The target is an ABM domain-containing protein from Bacillaceae, and the sequence used here may be one domain of it. Its site spans helices, strands and loops, with aromatic and aliphatic side chains lying among lysines and other polar residues.

Target sequence: MFVVNASFETEKKFEERLKQKAKKNKTEIEEAKGNLSFECWKKDSADKVEYIFVSKWEEKQFFQAWISREEHVNEHKEANKKKTKAFSEAMEIKKTLRFYEAVEEDILS

The binder is an 82-residue minibinder with two helices, the first of which makes most of the starting contacts.

Starting sequence: GKYDGMTLDELEFAIDDVEIALTFFGQELSEAEAELKNSGSPERRRKARREIKRYTRLIPFFSRKYNALLEARERALAREAQ

Every structure and binding outcome here is predicted from a modeled interface, and none is measured. Each variant is made from the running best, initially the starting design, and compared with it.

## Position 6

The first variant has leucine in place of Met6, a binder loop residue with no consistent target contact. The swap is predicted to be tolerated without clear gain, so the starting design stays. Leucine rests against target Val73 and the binder shifts its position, but this small hydrophobic contact apparently adds little.

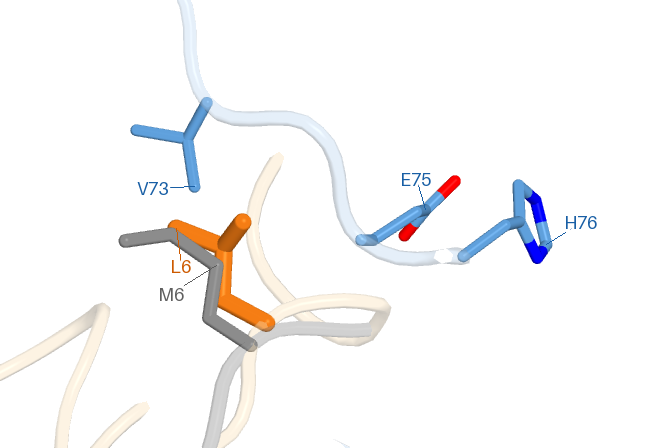
Leucine in place of Met6, with the old side chain gray, the new one orange, and target Val73, Glu75 and His76 blue. Each close-up shows one of several predicted models, with close polar atoms joined by dashes; a bond that most other predictions lack is treated as absent in the text.

## Positions 8 and 24

This variant puts methionine in place of Leu8 and leucine in place of Phe24, both in the binder's first helix. Leu8 only grazes target Phe87, whereas Phe24 nestles among target Phe2, Lys60, Phe63, Gln64 and Phe99. The pair is predicted to destabilize the complex and is dropped.

Methionine also just grazes Phe87, while the new leucine loses target Phe2 and Lys60 and the binder repositions. Leucine probably fills this aromatic pocket less well than a phenyl ring, though the swaps are not tested separately.

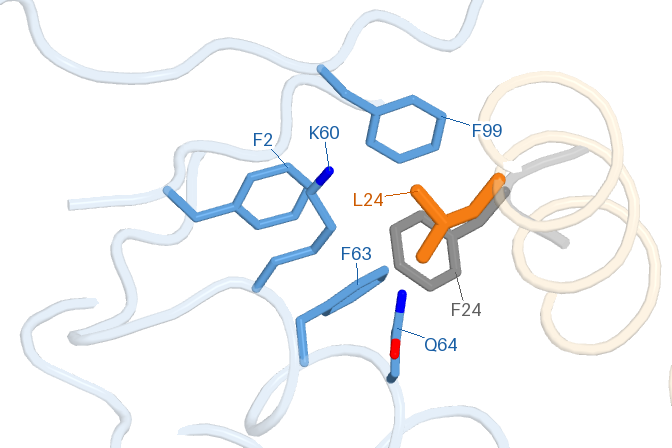
Leucine in place of Phe24, with target Phe2, Lys60, Phe63, Gln64 and Phe99.

## Positions 2 and 24

Next come glutamate in place of Lys2, a binder loop residue that brushes target Lys77, and tryptophan in place of Phe24 in the aromatic pocket. Together they are predicted to be damaging, and neither is kept. The binder cannot be placed reliably, so there are no new contacts to interpret. Tryptophan may be too bulky, but the charge reversal could also contribute.

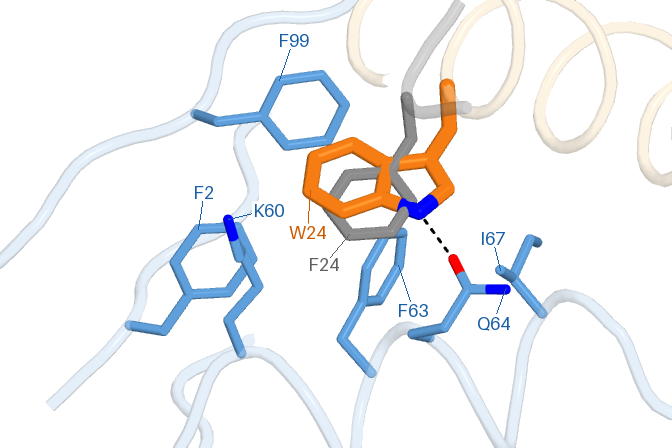
Tryptophan in place of Phe24, with target residues including Phe2, Phe63 and Phe99.

## Position 54

In the binder's second helix, glutamate goes in place of Arg54, which scarcely reaches target Gln64. This is predicted to be neutral, leaving the running best unchanged. Glutamate makes the same faint contact, suggesting that charge matters little here.

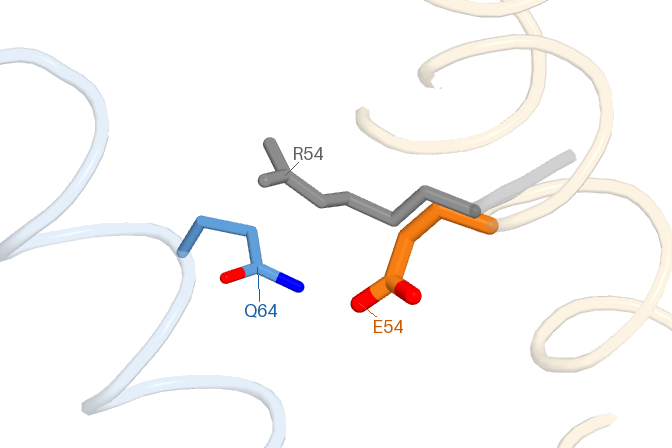
Glutamate in place of Arg54, beside target Gln64.

## Position 17

Here the first helix takes histidine in place of Asp17, which makes only glancing contact with target Lys21, Ile67 and His72. The swap is predicted to stabilize the complex greatly, and the variant becomes the running best.

Histidine packs against target Trp66, Ile67 and His72 and forms a hydrogen bond to the Ile67 backbone. As the binder shifts, its Glu10 gains a hydrogen bond to target Asn80, while its Asp9 loses a salt bridge to target Arg17. The gain likely comes from a ring that offers both a flat packing surface and a hydrogen-bonding nitrogen.

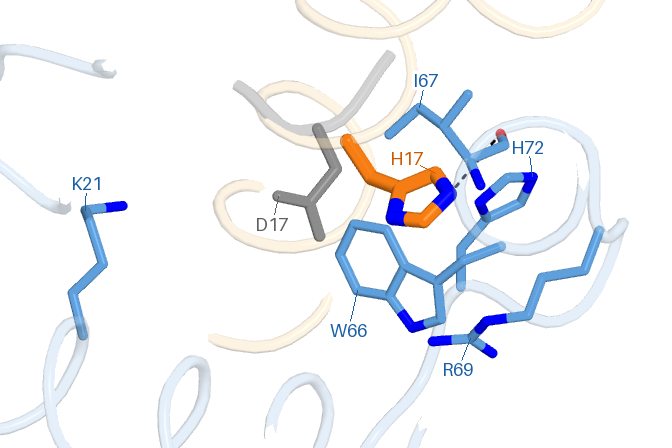
Histidine in place of Asp17, with target residues including Trp66, Ile67 and His72.

## Position 54 again

Asparagine now goes in place of the binder's Arg54, still in faint contact with target Gln64. The variant is predicted to be damaging and is set aside. The faint contact persists, and distant binder Glu10 loses its hold on target Asn80. Local contacts do not explain the result. Asparagine favors helices less than arginine or glutamate does, which could account for the difference.

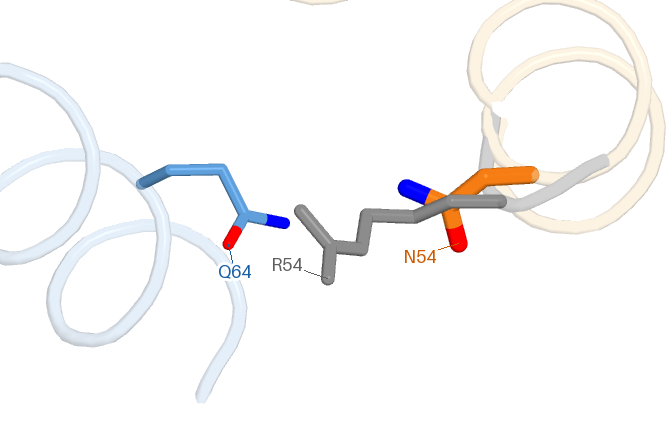
Asparagine in place of Arg54, beside target Gln64.

## Positions 13 and 27

The first helix receives histidine in place of Phe13 and glutamate in place of Gln27. In the running best, Phe13 lies against target Lys24 and Glu28, and Gln27 against target Phe99. The combination is predicted to be advantageous, and both swaps are carried forward.

Each new residue keeps the old packing, and histidine adds a hydrogen bond to target Glu28, although binder Glu10 loses its bond to target Asn80. A polar ring plausibly suits these charged neighbors better than phenylalanine, but neither swap can be credited alone.

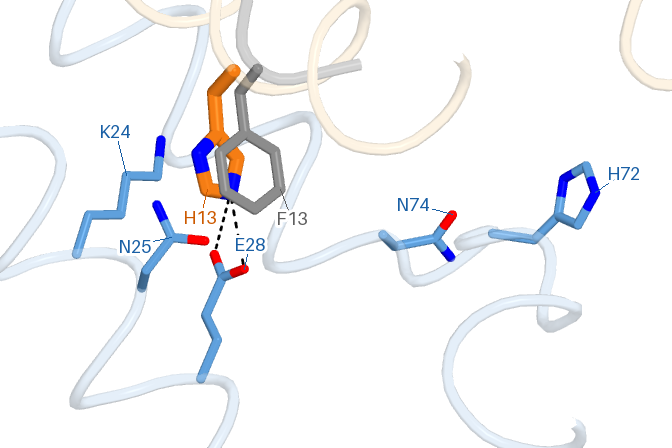
Histidine in place of Phe13, with target residues including Lys24, Asn25 and Glu28.

## Position 2

This variant has asparagine in place of Lys2, the binder loop residue that now skims target His72. It is predicted to be tolerated but no better, and is not adopted. Asparagine finds no lasting partner, so the lysine's contact was probably dispensable.

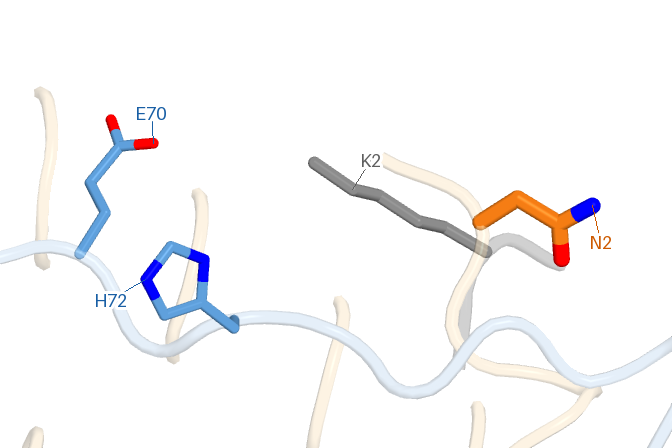
Asparagine in place of Lys2, with target Glu70 and His72.

## Position 10

In the first helix, asparagine goes in place of Glu10, by now only lightly touching target Asn80. Predicted stability is about the same, and the running best stands. Asparagine forms a hydrogen bond to target Lys24, while binder Ala21 loses its packing against target Ile67. These changes may cancel, or the new bond may offer little over bonding to water.

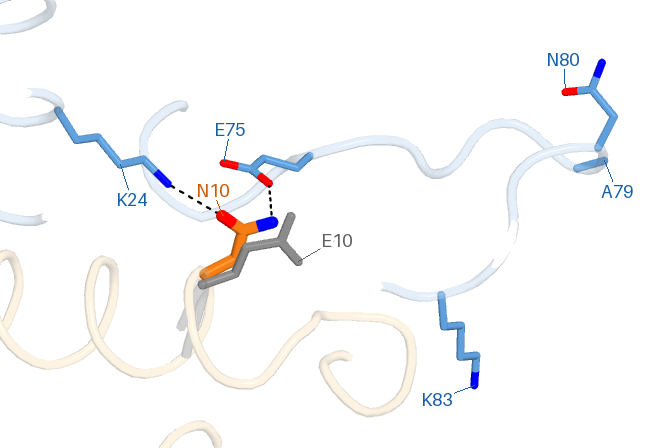
Asparagine in place of Glu10, with target residues including Lys24 and Asn80.

## Positions 25 and 55

One swap falls in each binder helix: histidine in place of Phe25, which rests on target Ser68, and glutamine in place of Tyr55, which rests on target Gln64. The pair is predicted to destabilize the complex severely and is discarded.

Histidine contacts target Gln64 and bonds to Ser68, but the new glutamine hardly reaches the target, and binder Phe61 loses target Glu70. A hydrogen bond apparently cannot repay the loss of broad aromatic packing, though either swap could dominate.

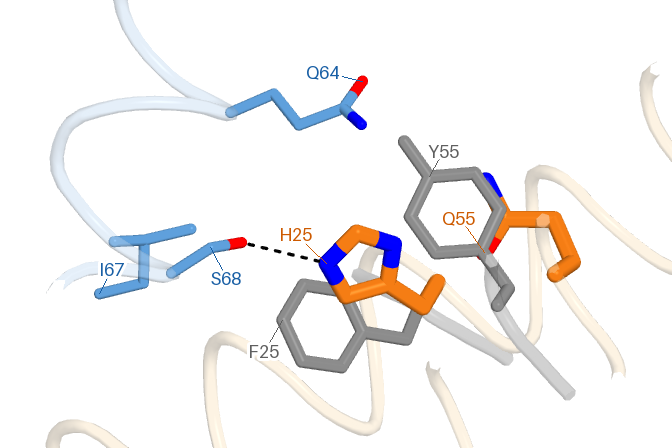
Histidine in place of Phe25 and glutamine in place of Tyr55, with target Gln64, Ile67 and Ser68.

## Positions 31 and 76

Arginine in place of Glu31, in the first helix, comes with phenylalanine in place of Ala76, in the second. Neither old residue touches the target consistently. This variant is predicted to stabilize the complex and becomes the running best.

The swapped residues' contacts do not explain why: arginine sits near the like charge of target Lys60, and phenylalanine has no steady target partner. Elsewhere, binder Leu8 and Glu80 gain contact with target Ser88, and binder Ile20 with target Phe99. One or both swaps may act indirectly by adjusting how the helices sit.

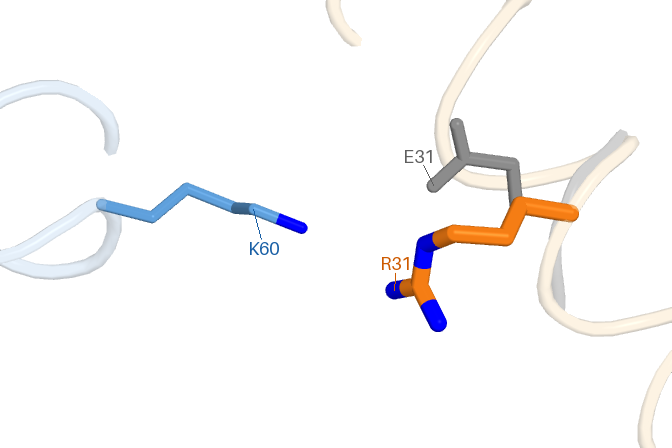
Arginine in place of Glu31, near target Lys60.

## Position 17 again

Aspartate goes in place of His17, the binder residue that packs against target Trp66, Ile67 and His72 and bonds to the Ile67 backbone. The reversal is predicted to be highly damaging, so histidine stays. Aspartate gives up those interactions and brings a negative charge near target Glu28. Lost packing, the missing bond and repulsion probably all contribute, and swaps in both directions now point to this position's importance.

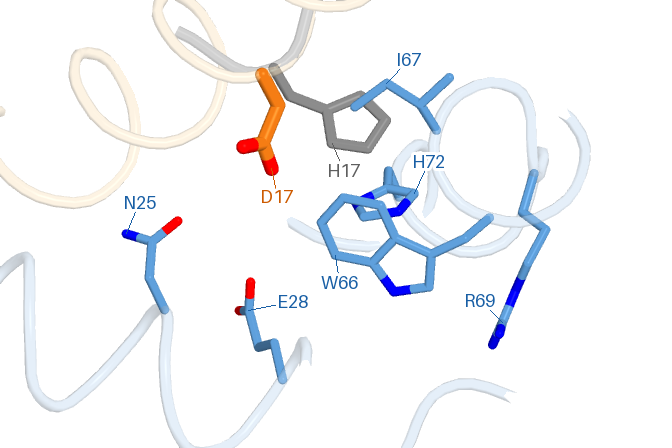
Aspartate in place of His17, with target residues including Glu28, Trp66, Ile67 and His72.

## Position 7

A binder loop takes histidine in place of Thr7, which brushes target Lys81. The swap is predicted to be neutral and is not retained. Histidine makes no persistent contact, and binder Phe25 loses its packing against target Ile67. Position 7 seems to contribute little with either side chain.

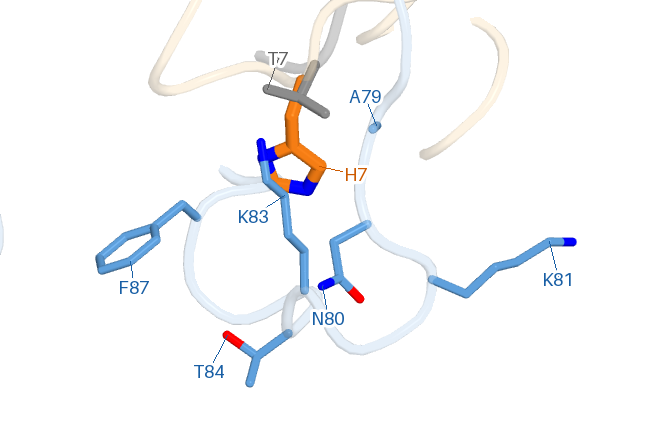
Histidine in place of Thr7, with target residues including Lys81, Thr84 and Phe87.

## Positions 13 and 24

This variant combines glutamine in place of His13 with tryptophan in place of Phe24. Binder His13 touches target Lys24 and bonds to target Glu28, while Phe24 occupies the aromatic pocket. A large destabilization is predicted, and the running best is unchanged.

Glutamine keeps the Lys24 contact but lacks the hydrogen bond. Tryptophan stays in the pocket and bonds to target Gln64, yet binder Ile20, Phe25 and Glu28 lose packing against target Phe99, Ile67 and Lys60, respectively. The larger ring may displace its neighbors, though its effect cannot be separated from that of losing histidine.

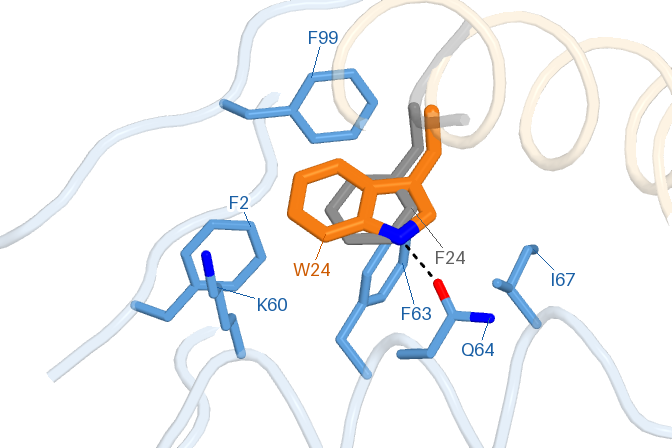
Tryptophan in place of Phe24, with target Phe2, Lys60, Phe63, Gln64, Ile67 and Phe99.

## Position 28

Tryptophan goes in place of the binder's Glu28, a first-helix residue that forms a salt bridge with target Lys60. The swap is predicted to be damaging and is left behind. Tryptophan lies against target Phe2 and Lys60, and binder Glu51 takes over the salt bridge, but binder Ile20 and Phe25 again lose target Phe99 and Ile67. The added bulk seems not to make up for the original charge pair and the disturbed packing.

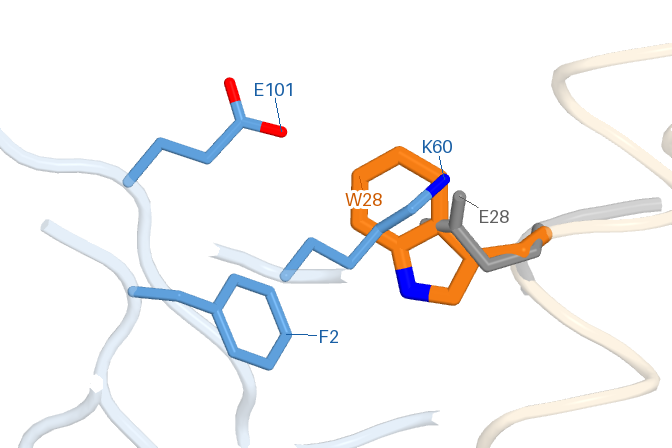
Tryptophan in place of binder Glu28, with target Phe2, Lys60 and Glu101.

## Position 21

The first helix takes phenylalanine in place of Ala21, which just reaches target Ile67. This is predicted to destabilize the complex, so alanine remains. The new ring covers target Ile67 and Ser68, while binder Phe25 loses both and binder Phe62 loses Ser68. It likely competes for a surface that its neighbors already cover well.

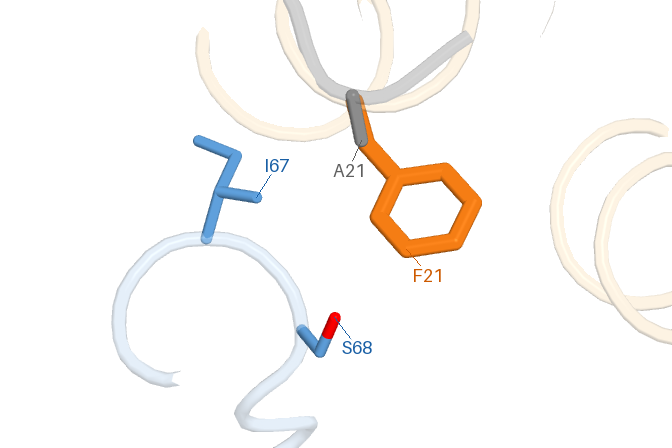
Phenylalanine in place of Ala21, with target Ile67 and Ser68.

## Positions 21 and 65

Glutamate in place of Ala21 accompanies methionine in place of Lys65, in the second helix. The alanine lightly touches target Ile67, and the lysine skims target Glu70 and Val73. The pair is predicted to be strongly damaging, and neither swap is kept.

Glutamate packs against target Ile67 and Ser68 and bonds to the serine, while methionine meets target Val73. Binder Phe25 and Phe62 lose the same contacts as in the preceding variant. That pattern suggests crowding at position 21, although the cost of burying a charge, or the methionine swap, may add to it.

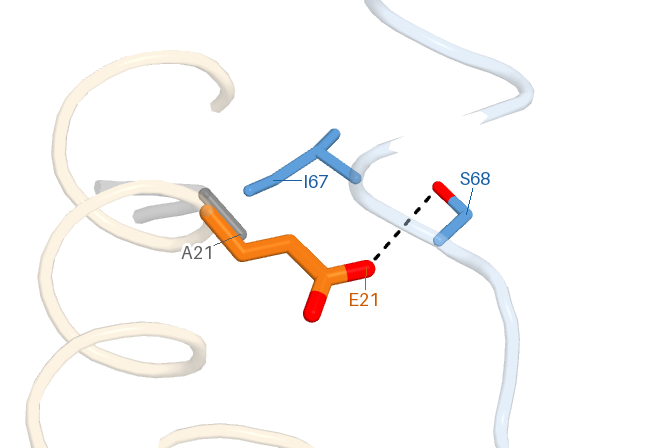
Glutamate in place of Ala21, with target Ile67 and Ser68.

## What the predictions favor

The best design overall has histidine in place of both Phe13 and Asp17, glutamate in place of Gln27, arginine in place of Glu31 and phenylalanine in place of Ala76. Its interface is modeled with confidence, and its complex is predicted to be far more stable than the starting one.

Final sequence: GKYDGMTLDELEHAIDHVEIALTFFGEELSRAEAELKNSGSPERRRKARREIKRYTRLIPFFSRKYNALLEARERFLAREAQ

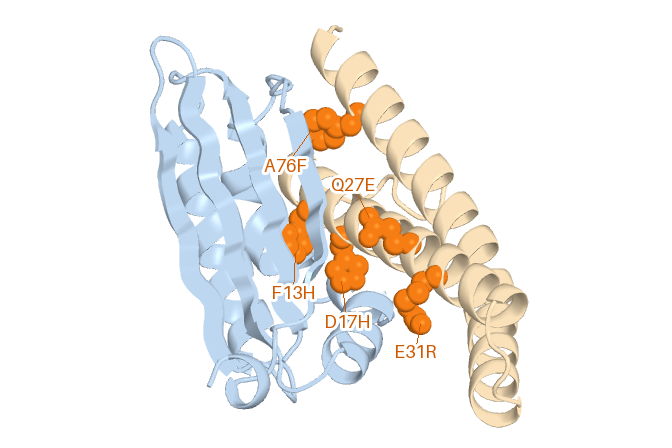
The final complex, with the target pale blue, the binder pale orange and side chains that differ from the start as orange spheres.

The predictions favor a binder whose first helix carries most of the interface. The clearest preference is histidine at position 17, packing against target Trp66, Ile67 and His72 and bonding to the backbone. Paired swaps also support phenylalanine at 24, in the pocket lined by target Phe2, Phe63 and Phe99, histidine at 13 facing target Glu28, and large aromatic residues at 25 and 55 along target Gln64 to Ser68.

Around these, the modeled interface keeps hydrophobic binder Ile20 against target Ile67, Leu97 and Phe99. Acidic binder residues at 12, 16, 19 and 28 pair with the target's Arg17, Lys21, Lys95 and Lys60, though among these only position 28 is tested. The swaps at 27, 31 and 76 belong to favorable pairs, but their individual value is unknown, and single swaps at 2, 6, 7 and 10 change little.

The predictions argue against aspartate at binder position 17, a smaller or larger side chain at 24, bulk at 21 or 28, and asparagine at 54. They favor adding a contact only where it leaves the packing around target Ile67, Ser68 and Phe99 largely intact.